The target was a DUF218 domain-containing protein from unclassified Gammaproteobacteria.

Target sequence: MTQDLFDALVILGGSSTRQSETLIGIADAAAQTFQQGLTPSIITTGCCHHTFDIFPGRTEAQCLRDLLMARDVPSGNIFTEERSADLLGRCHFSQQEILIPCAWYHLLVLCPGALSQELRSGIEALFTSDFSLQWLDSDVAISEAQRLDLADISQGMLPKNQNKPRIEPRRVTAKGAPSD

Starting minibinder sequence: SSQEQLERFRELVERYAAAGAIEDPEERDRVQRELVDQAEGVIERYRNEMSPEQKKQLAKLIERLMRLIDQ

Structure prediction before any mutation:
Amino acid sequence: MTQDLFDALVILGGSSTRQSETLIGIADAAAQTFQQGLTPSIITTGCCHHTFDIFPGRTEAQCLRDLLMARDVPSGNIFTEERSADLLGRCHFSQQEILIPCAWYHLLVLCPGALSQELRSGIEALFTSDFSLQWLDSDVAISEAQRLDLADISQGMLPKNQNKPRIEPRRVTAKGAPSD
Amino acid sequence: SSQEQLERFRELVERYAAAGAIEDPEERDRVQRELVDQAEGVIERYRNEMSPEQKKQLAKLIERLMRLIDQ
């Protein structure tokens, strides 16, 4: 008998490039949560903008998926949101493309960094009232991009494209062999 | 076969590590980027044909490559 089971764990952040230890720490925490039986599904988020110097043809969401699979999370239990370039996008696209279609409203949330209650409340406001969110604590450092997103939320600023989060495709700068 | 592609991926990771000894930074970056492109190609084309055990082994190799890239 499973009690207090959540529908999914949503990972709302990761490292930018050159911080594989941050992504690894997030994957460790998420895999441990899955292994404890608290959630049957994990949603990874983030486009290729954050993996430019690591895997230029792969998204942050894909990289987190790989790290989770290395920790024995089956691929069928991992869902990837690969379009978002910022925190608003992570919340928006995960809701629209995965959470709402699956009817997953009781969520665990993992966001790197030590978040104040005010910041947590700001992120919660990015979800509709149908959602119930519980936070996992994290000691994992946040990226500079995530820090800027949190600063916008803390100041009460609304992103300009609330319905269409900004997406910047990864630009490949080839020094001899451009790829398309 | 999928087992052959898994072993190819392992070789690509080893070649990435060895390429770190290239003295010219521009040549090193070019070689390493090409190796990553090939590794991404293996994932894209062949992972769906792999057994669950092979997928787990591939995921561990992917993590090793990520660590090498980040140093």

All structures and binding outcomes described here were predicted by computation, and none came from an assay.

Round 1 tested K55->Q in helix 3 of the binder, where the lysine rested against target M69. On the matter of this substitution, predicted binding improved, and the variant became the incumbent. Q55 touched the same methionine, so the contacts did not explain the gain. One possibility was that removing a positive charge helped in the neighbourhood of target R65.

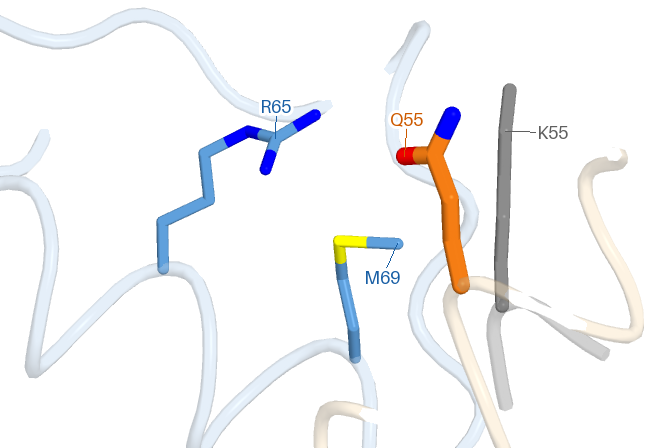
K55->Q with target R65 and M69, showing the old side chain in gray, the new one in orange and the target's residues in blue. Only one of the repeated predictions is pictured each time, with dashes for its possible hydrogen bonds; a bond that most other predictions lack is treated as absent in the text.

Round 2 made the substitution I62->V in helix 3, shortening a side chain that contacted target F55 and D66. The change was flagged as a possible no-op for predicted affinity, and the incumbent was retained. V62 still reached both partners, although binder E40 lost its contact with target F55 and its hydrogen bond to the backbone of target G57. Position 62 apparently could spare a methyl group while remaining branched and nonpolar.

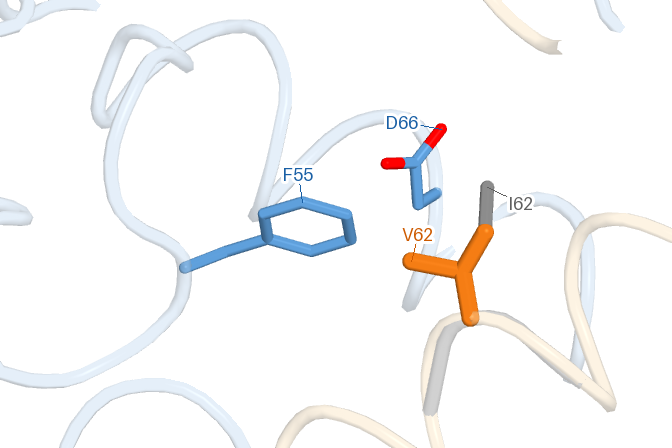
I62->V with target F55 and D66, the old binder overlaid on the new pose.

Round 3 introduced L65->D, also in helix 3. The leucine lay against F55, an aromatic residue in a target loop. As for this variant, it was predicted to bind far worse than the incumbent and was dropped. No reliable bound arrangement was obtained. Aspartate is short, charged and costly to remove from water, which probably made it a poor substitute for leucine beside a phenyl ring. It may also have weakened the helix.

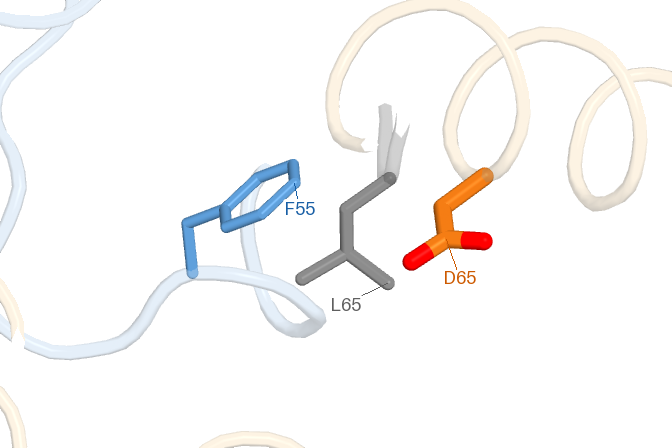
L65->D with target F55.

Round 4 turned to helix 2 with I43->V, at an isoleucine that leaned on target R58. Here, predicted binding suffered, and the incumbent stood. V43 only grazed the arginine, and binder M66 lost its contact with target F55. The methyl group that was dispensable at position 62 seemed to matter at position 43, perhaps because the side chain needed that length to meet the target loop.

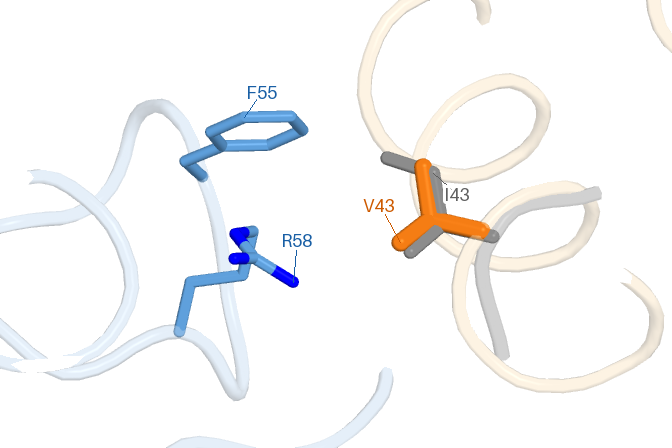
I43->V with target F55 and R58.

Round 5 combined E40->I + K60->A. In helix 2, E40 touched target F55 and hydrogen-bonded to the backbone of target G57, while in helix 3, K60 lay against target A70. The pair was flagged for a predicted loss of affinity and was not kept. I40 contacted target F55 and R58 but had no side-chain group capable of hydrogen bonding, and A60 scarcely reached target A70. Either the missing polar contact or the thinner packing could have been responsible, since neither substitution was tested alone.

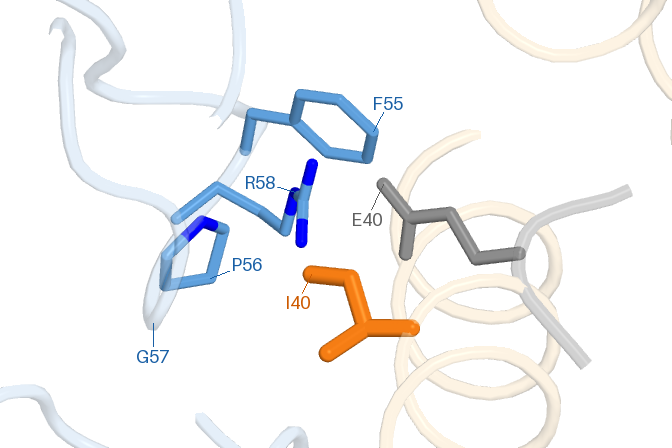
E40->I with target F55, P56, G57 and R58.

Round 6 paired I43->Q + I62->R, replacing the isoleucine that met target R58 and the one that met target F55 and D66. With these two substitutions, the binder ended up binding worse in the prediction, and the incumbent remained. Q43 touched target R58 and formed a hydrogen bond with it. R62 made a salt bridge to target D66, but it also pressed against the like-charged target R58 and no longer contacted F55. Binder R47 lost its own salt bridge to D66, and binder E40 lost its hydrogen bond to G57. The new polar contacts thus appeared to come at the expense of existing ones and of nonpolar packing, although the cost could not be divided between the two substitutions.

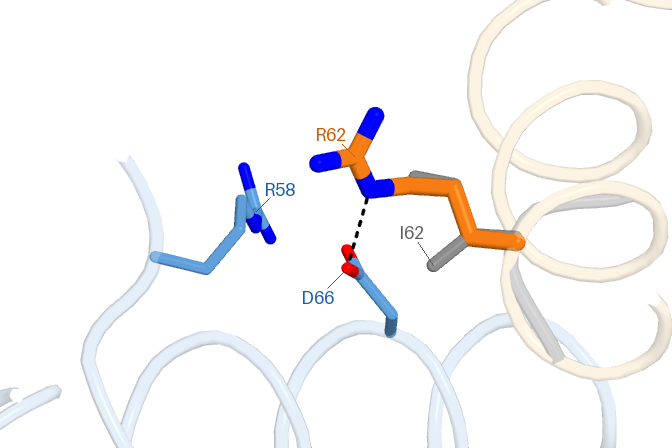
I62->R with target R58 and D66, the old binder overlaid on the new pose.

Round 7 examined E63->P in the middle of helix 3. The glutamate lay against target L67 and formed a salt bridge with target R71. On the matter of this proline, predicted binding suffered severely, and the variant was discarded. It could not be placed on the target with confidence. Proline removed the acidic partner of R71 and, lacking a backbone amide hydrogen, probably also distorted the helix that carried most of the binder's contacts.

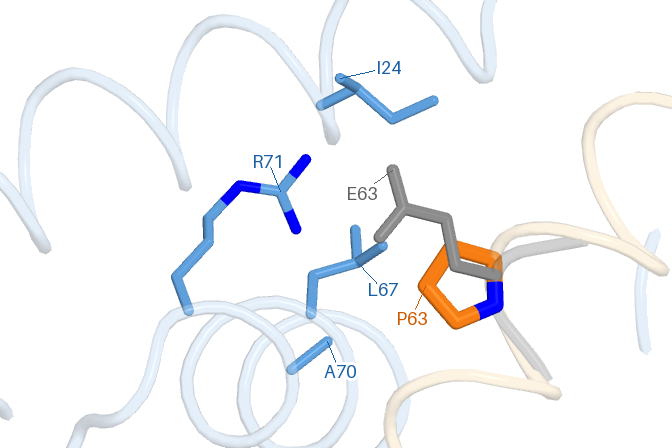
E63->P with target I24, L67, A70 and R71, the variant overlaid on the earlier design's pose.

Round 8 tested V36->F in helix 2, where the valine touched target F55. The substitution was flagged as leaving predicted affinity about the same, so the incumbent was unchanged. F36 contacted both F55 and P56 of the target, while binder E40 lost its contact with F55 and its hydrogen bond to G57. There seemed to be room for an aromatic ring here, but any benefit from the added surface may have been offset one helical turn away.

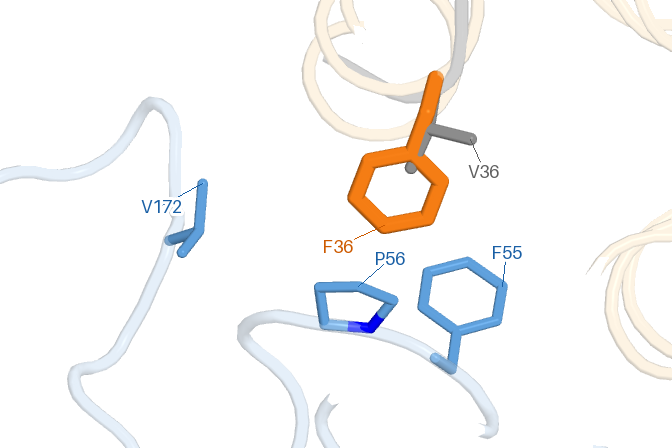
V36->F with target F55, P56 and V172, the old binder overlaid on the new pose.

Round 9 introduced A59->V in helix 3. The alanine sat against D66, M69 and A70 on a helix of the target. As for this variant, it was expected to bind far worse and was set aside. The modelling found no dependable binding mode. A single methyl group already touching three residues suggested a very close approach of the two helices, with too little space for a branched side chain.

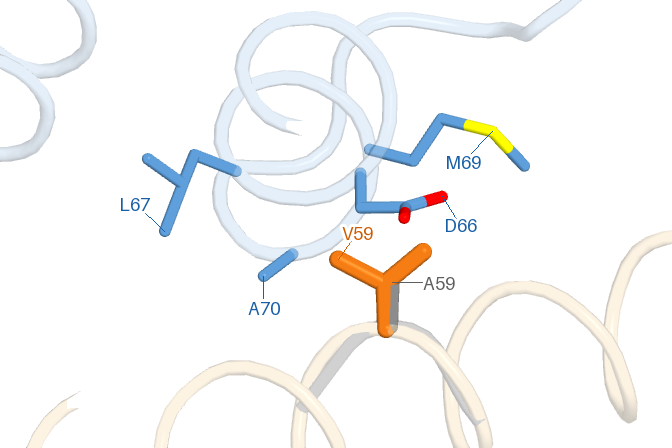
A59->V with target D66, L67, M69 and A70, the variant overlaid on the earlier design's pose.

Round 10 made the substitution I43->L, exchanging the isoleucine beside target R58 for its isomer. Predicted binding declined, and the incumbent was kept. L43 still contacted R58, but the salt bridge from binder R47 to target D66 disappeared, as did the contact between binder M66 and target F55. That second contact had also been lost with valine at position 43. Side-chain shape therefore seemed to matter as well as size, possibly through its effect on how neighbouring residues settled against the target.

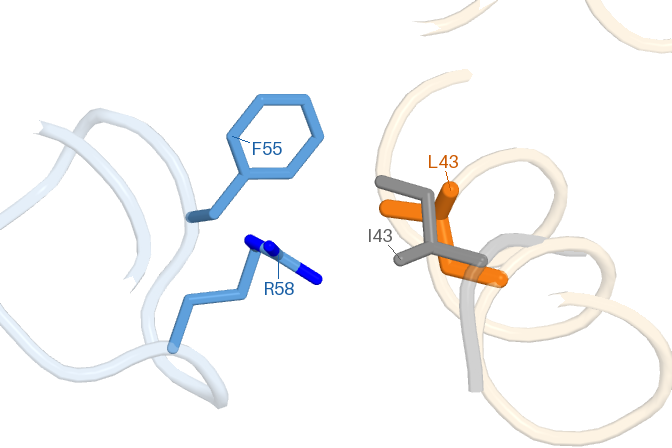
I43->L with target F55 and R58.

Round 11 combined E40->V + E63->F. E40 touched target F55 and hydrogen-bonded to the G57 backbone, and E63 contacted target L67 while pairing with target R71. The combination was flagged for a large loss of predicted affinity and went no further. No trustworthy complex emerged. Two polar interactions had been given up together, and the phenyl ring may have crowded the target helix. Both variants lacking E63 had now fared very poorly, which was consistent with a role for its salt bridge, but neither separated that role from other effects.

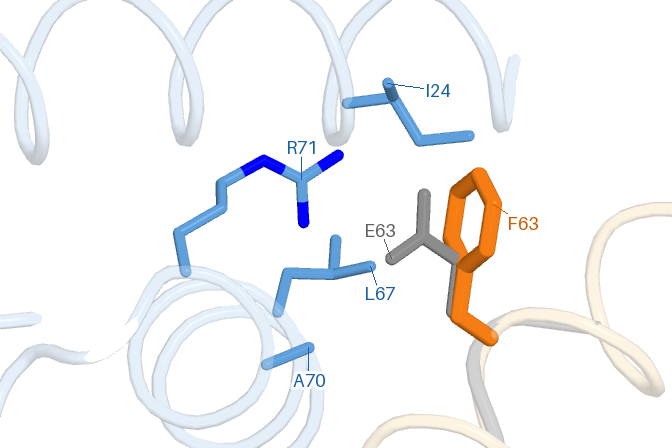
E63->F with target I24, L67, A70 and R71, the variant overlaid on the earlier design's pose.

Round 12 tested A59->F, at the alanine that faced target D66, M69 and A70. With phenylalanine there, the binder ended up binding far worse in the model, and the incumbent stood. Its position on the target could not be established reliably. Together with the valine result, this suggested that the space between the helices accommodated little more than a methyl group.

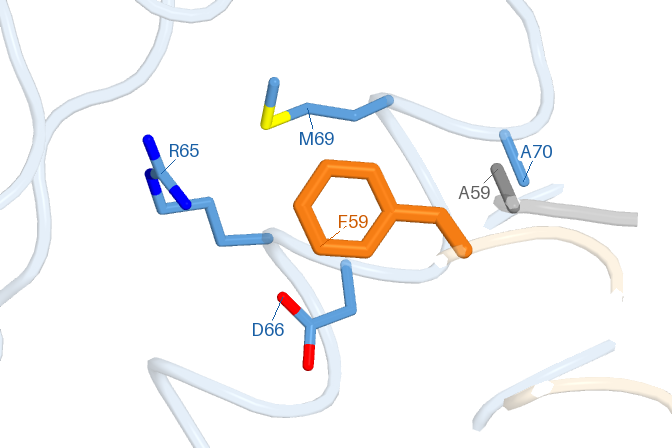
A59->F with target R65, D66, M69 and A70.

Round 13 reversed a charge in helix 2 with R47->E. The arginine formed a salt bridge with target D66 but also lay close to two positive target residues, R58 and R65. On the matter of this reversal, predicted binding improved, and the variant became the incumbent, carrying Q55 with it. E47 formed a salt bridge with target R58, although it now sat near the like-charged D66. Elsewhere, binder V36 gained a contact with target I54, while binder A59 lost target M69 and binder M66 lost target F55. With two arginines and one aspartate nearby, this patch was probably positive on balance and better matched by an acidic residue.

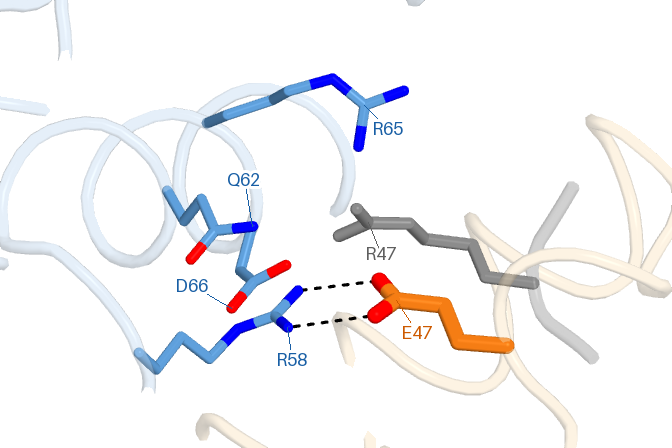
R47->E with target R58, Q62, R65 and D66.

Round 14 paired E40->N + I69->A. In the new incumbent, E40 rested on target F55 and P56 without its earlier hydrogen bond, and I69, near the end of helix 3, touched target I54. The pair was flagged for a predicted gain in affinity and was adopted as the incumbent. N40 hydrogen-bonded to the backbone of target I54 and stayed against F55, while A69 still reached I54. Binder I62 and M66 both regained contact with target F55. An asparagine amide can donate as well as accept hydrogen bonds, and two smaller side chains may have let the target loop fit more snugly. The gain could not be assigned to either substitution alone.

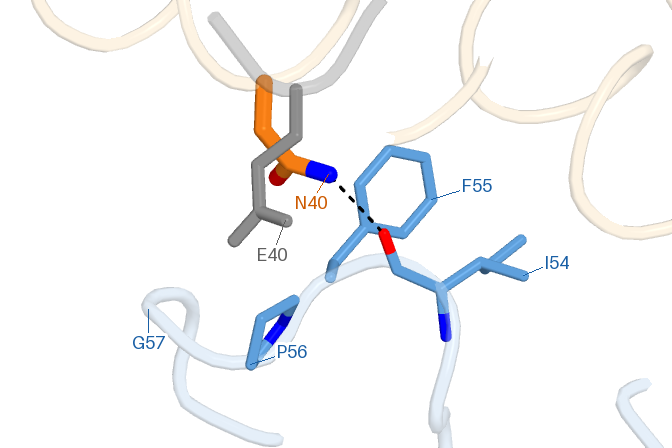
E40->N with target I54, F55, P56 and G57.

Round 15 tested I43->M, at an isoleucine that by then lay against target F55. As for this variant, it was predicted to bind about as well as the incumbent and did not replace it. M43 touched both F55 and R58 of the target. A long, flexible side chain may have adapted to the site more readily than valine or leucine, although those had been tested in an earlier background. The extra contact brought no evident advantage.

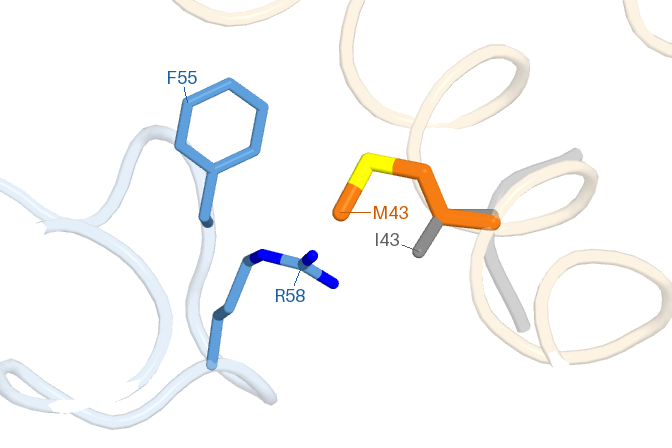
I43->M with target F55 and R58.

Round 16 introduced E47->R, restoring the starting residue in place of a glutamate that paired with target R58 and lay near target D66. Predicted binding suffered greatly, and the incumbent was retained. R47 recovered the salt bridge with D66 but was again close to target R58 and R65. Tests in both directions thus favored glutamate, supporting the inference that complementing the arginines mattered more than pairing with the aspartate.

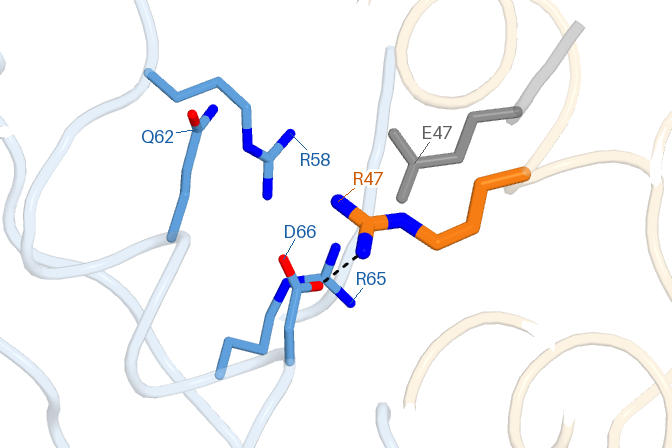
E47->R with target R58, Q62, R65 and D66.

The best design overall was the incumbent from round 14, which carried E40->N + R47->E + K55->Q + I69->A. It was predicted to bind far better than the starting design, and its interface was modelled with confidence.

Final minibinder sequence: SSQEQLERFRELVERYAAAGAIEDPEERDRVQRELVDQANGVIERYENEMSPEQQKQLAKLIERLMRLADQ

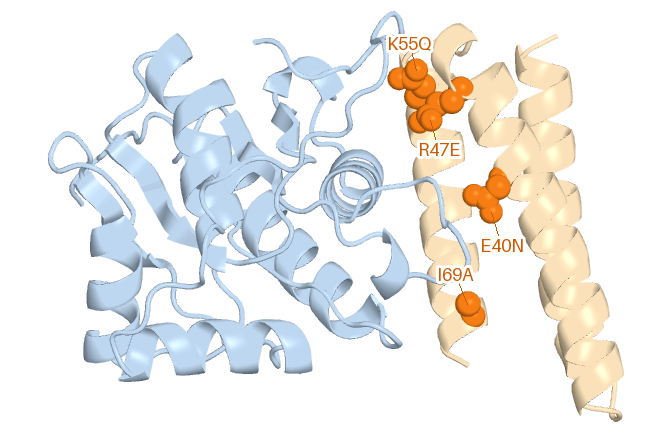
The whole final complex, with the target in pale blue, the binder in pale orange and the side chains that differ from the start as orange spheres.

Overall, the predictions favored a binder that surrounded the target's I54 and F55 with mostly nonpolar side chains. Binder I43, I62, L65 and M66 covered F55, while V36 and A69 met I54. Aspartate at position 65 was strongly disfavored. Position 43 did best with isoleucine or methionine and less well with valine or leucine, whereas position 62 tolerated valine and position 36 tolerated phenylalanine. At position 40, the favored design used asparagine to hydrogen-bond to the loop backbone. Variants with isoleucine or valine there fared worse, though every substitution at that position was accompanied by another.

Along the target helix, the predictions favored a residue as small as alanine at binder position 59, glutamine over lysine at position 55, and keeping E63 opposite target L67 and R71, with no proline to interrupt helix 3. Position 47 called for an acidic side chain facing target R58, and arginine there was disfavored despite its salt bridge to D66. The favored design also kept binder K56 paired with target D72, K60 against target A70, R67 against target I24 and D70 hydrogen-bonded to target S20, although none of these positions was tested on its own.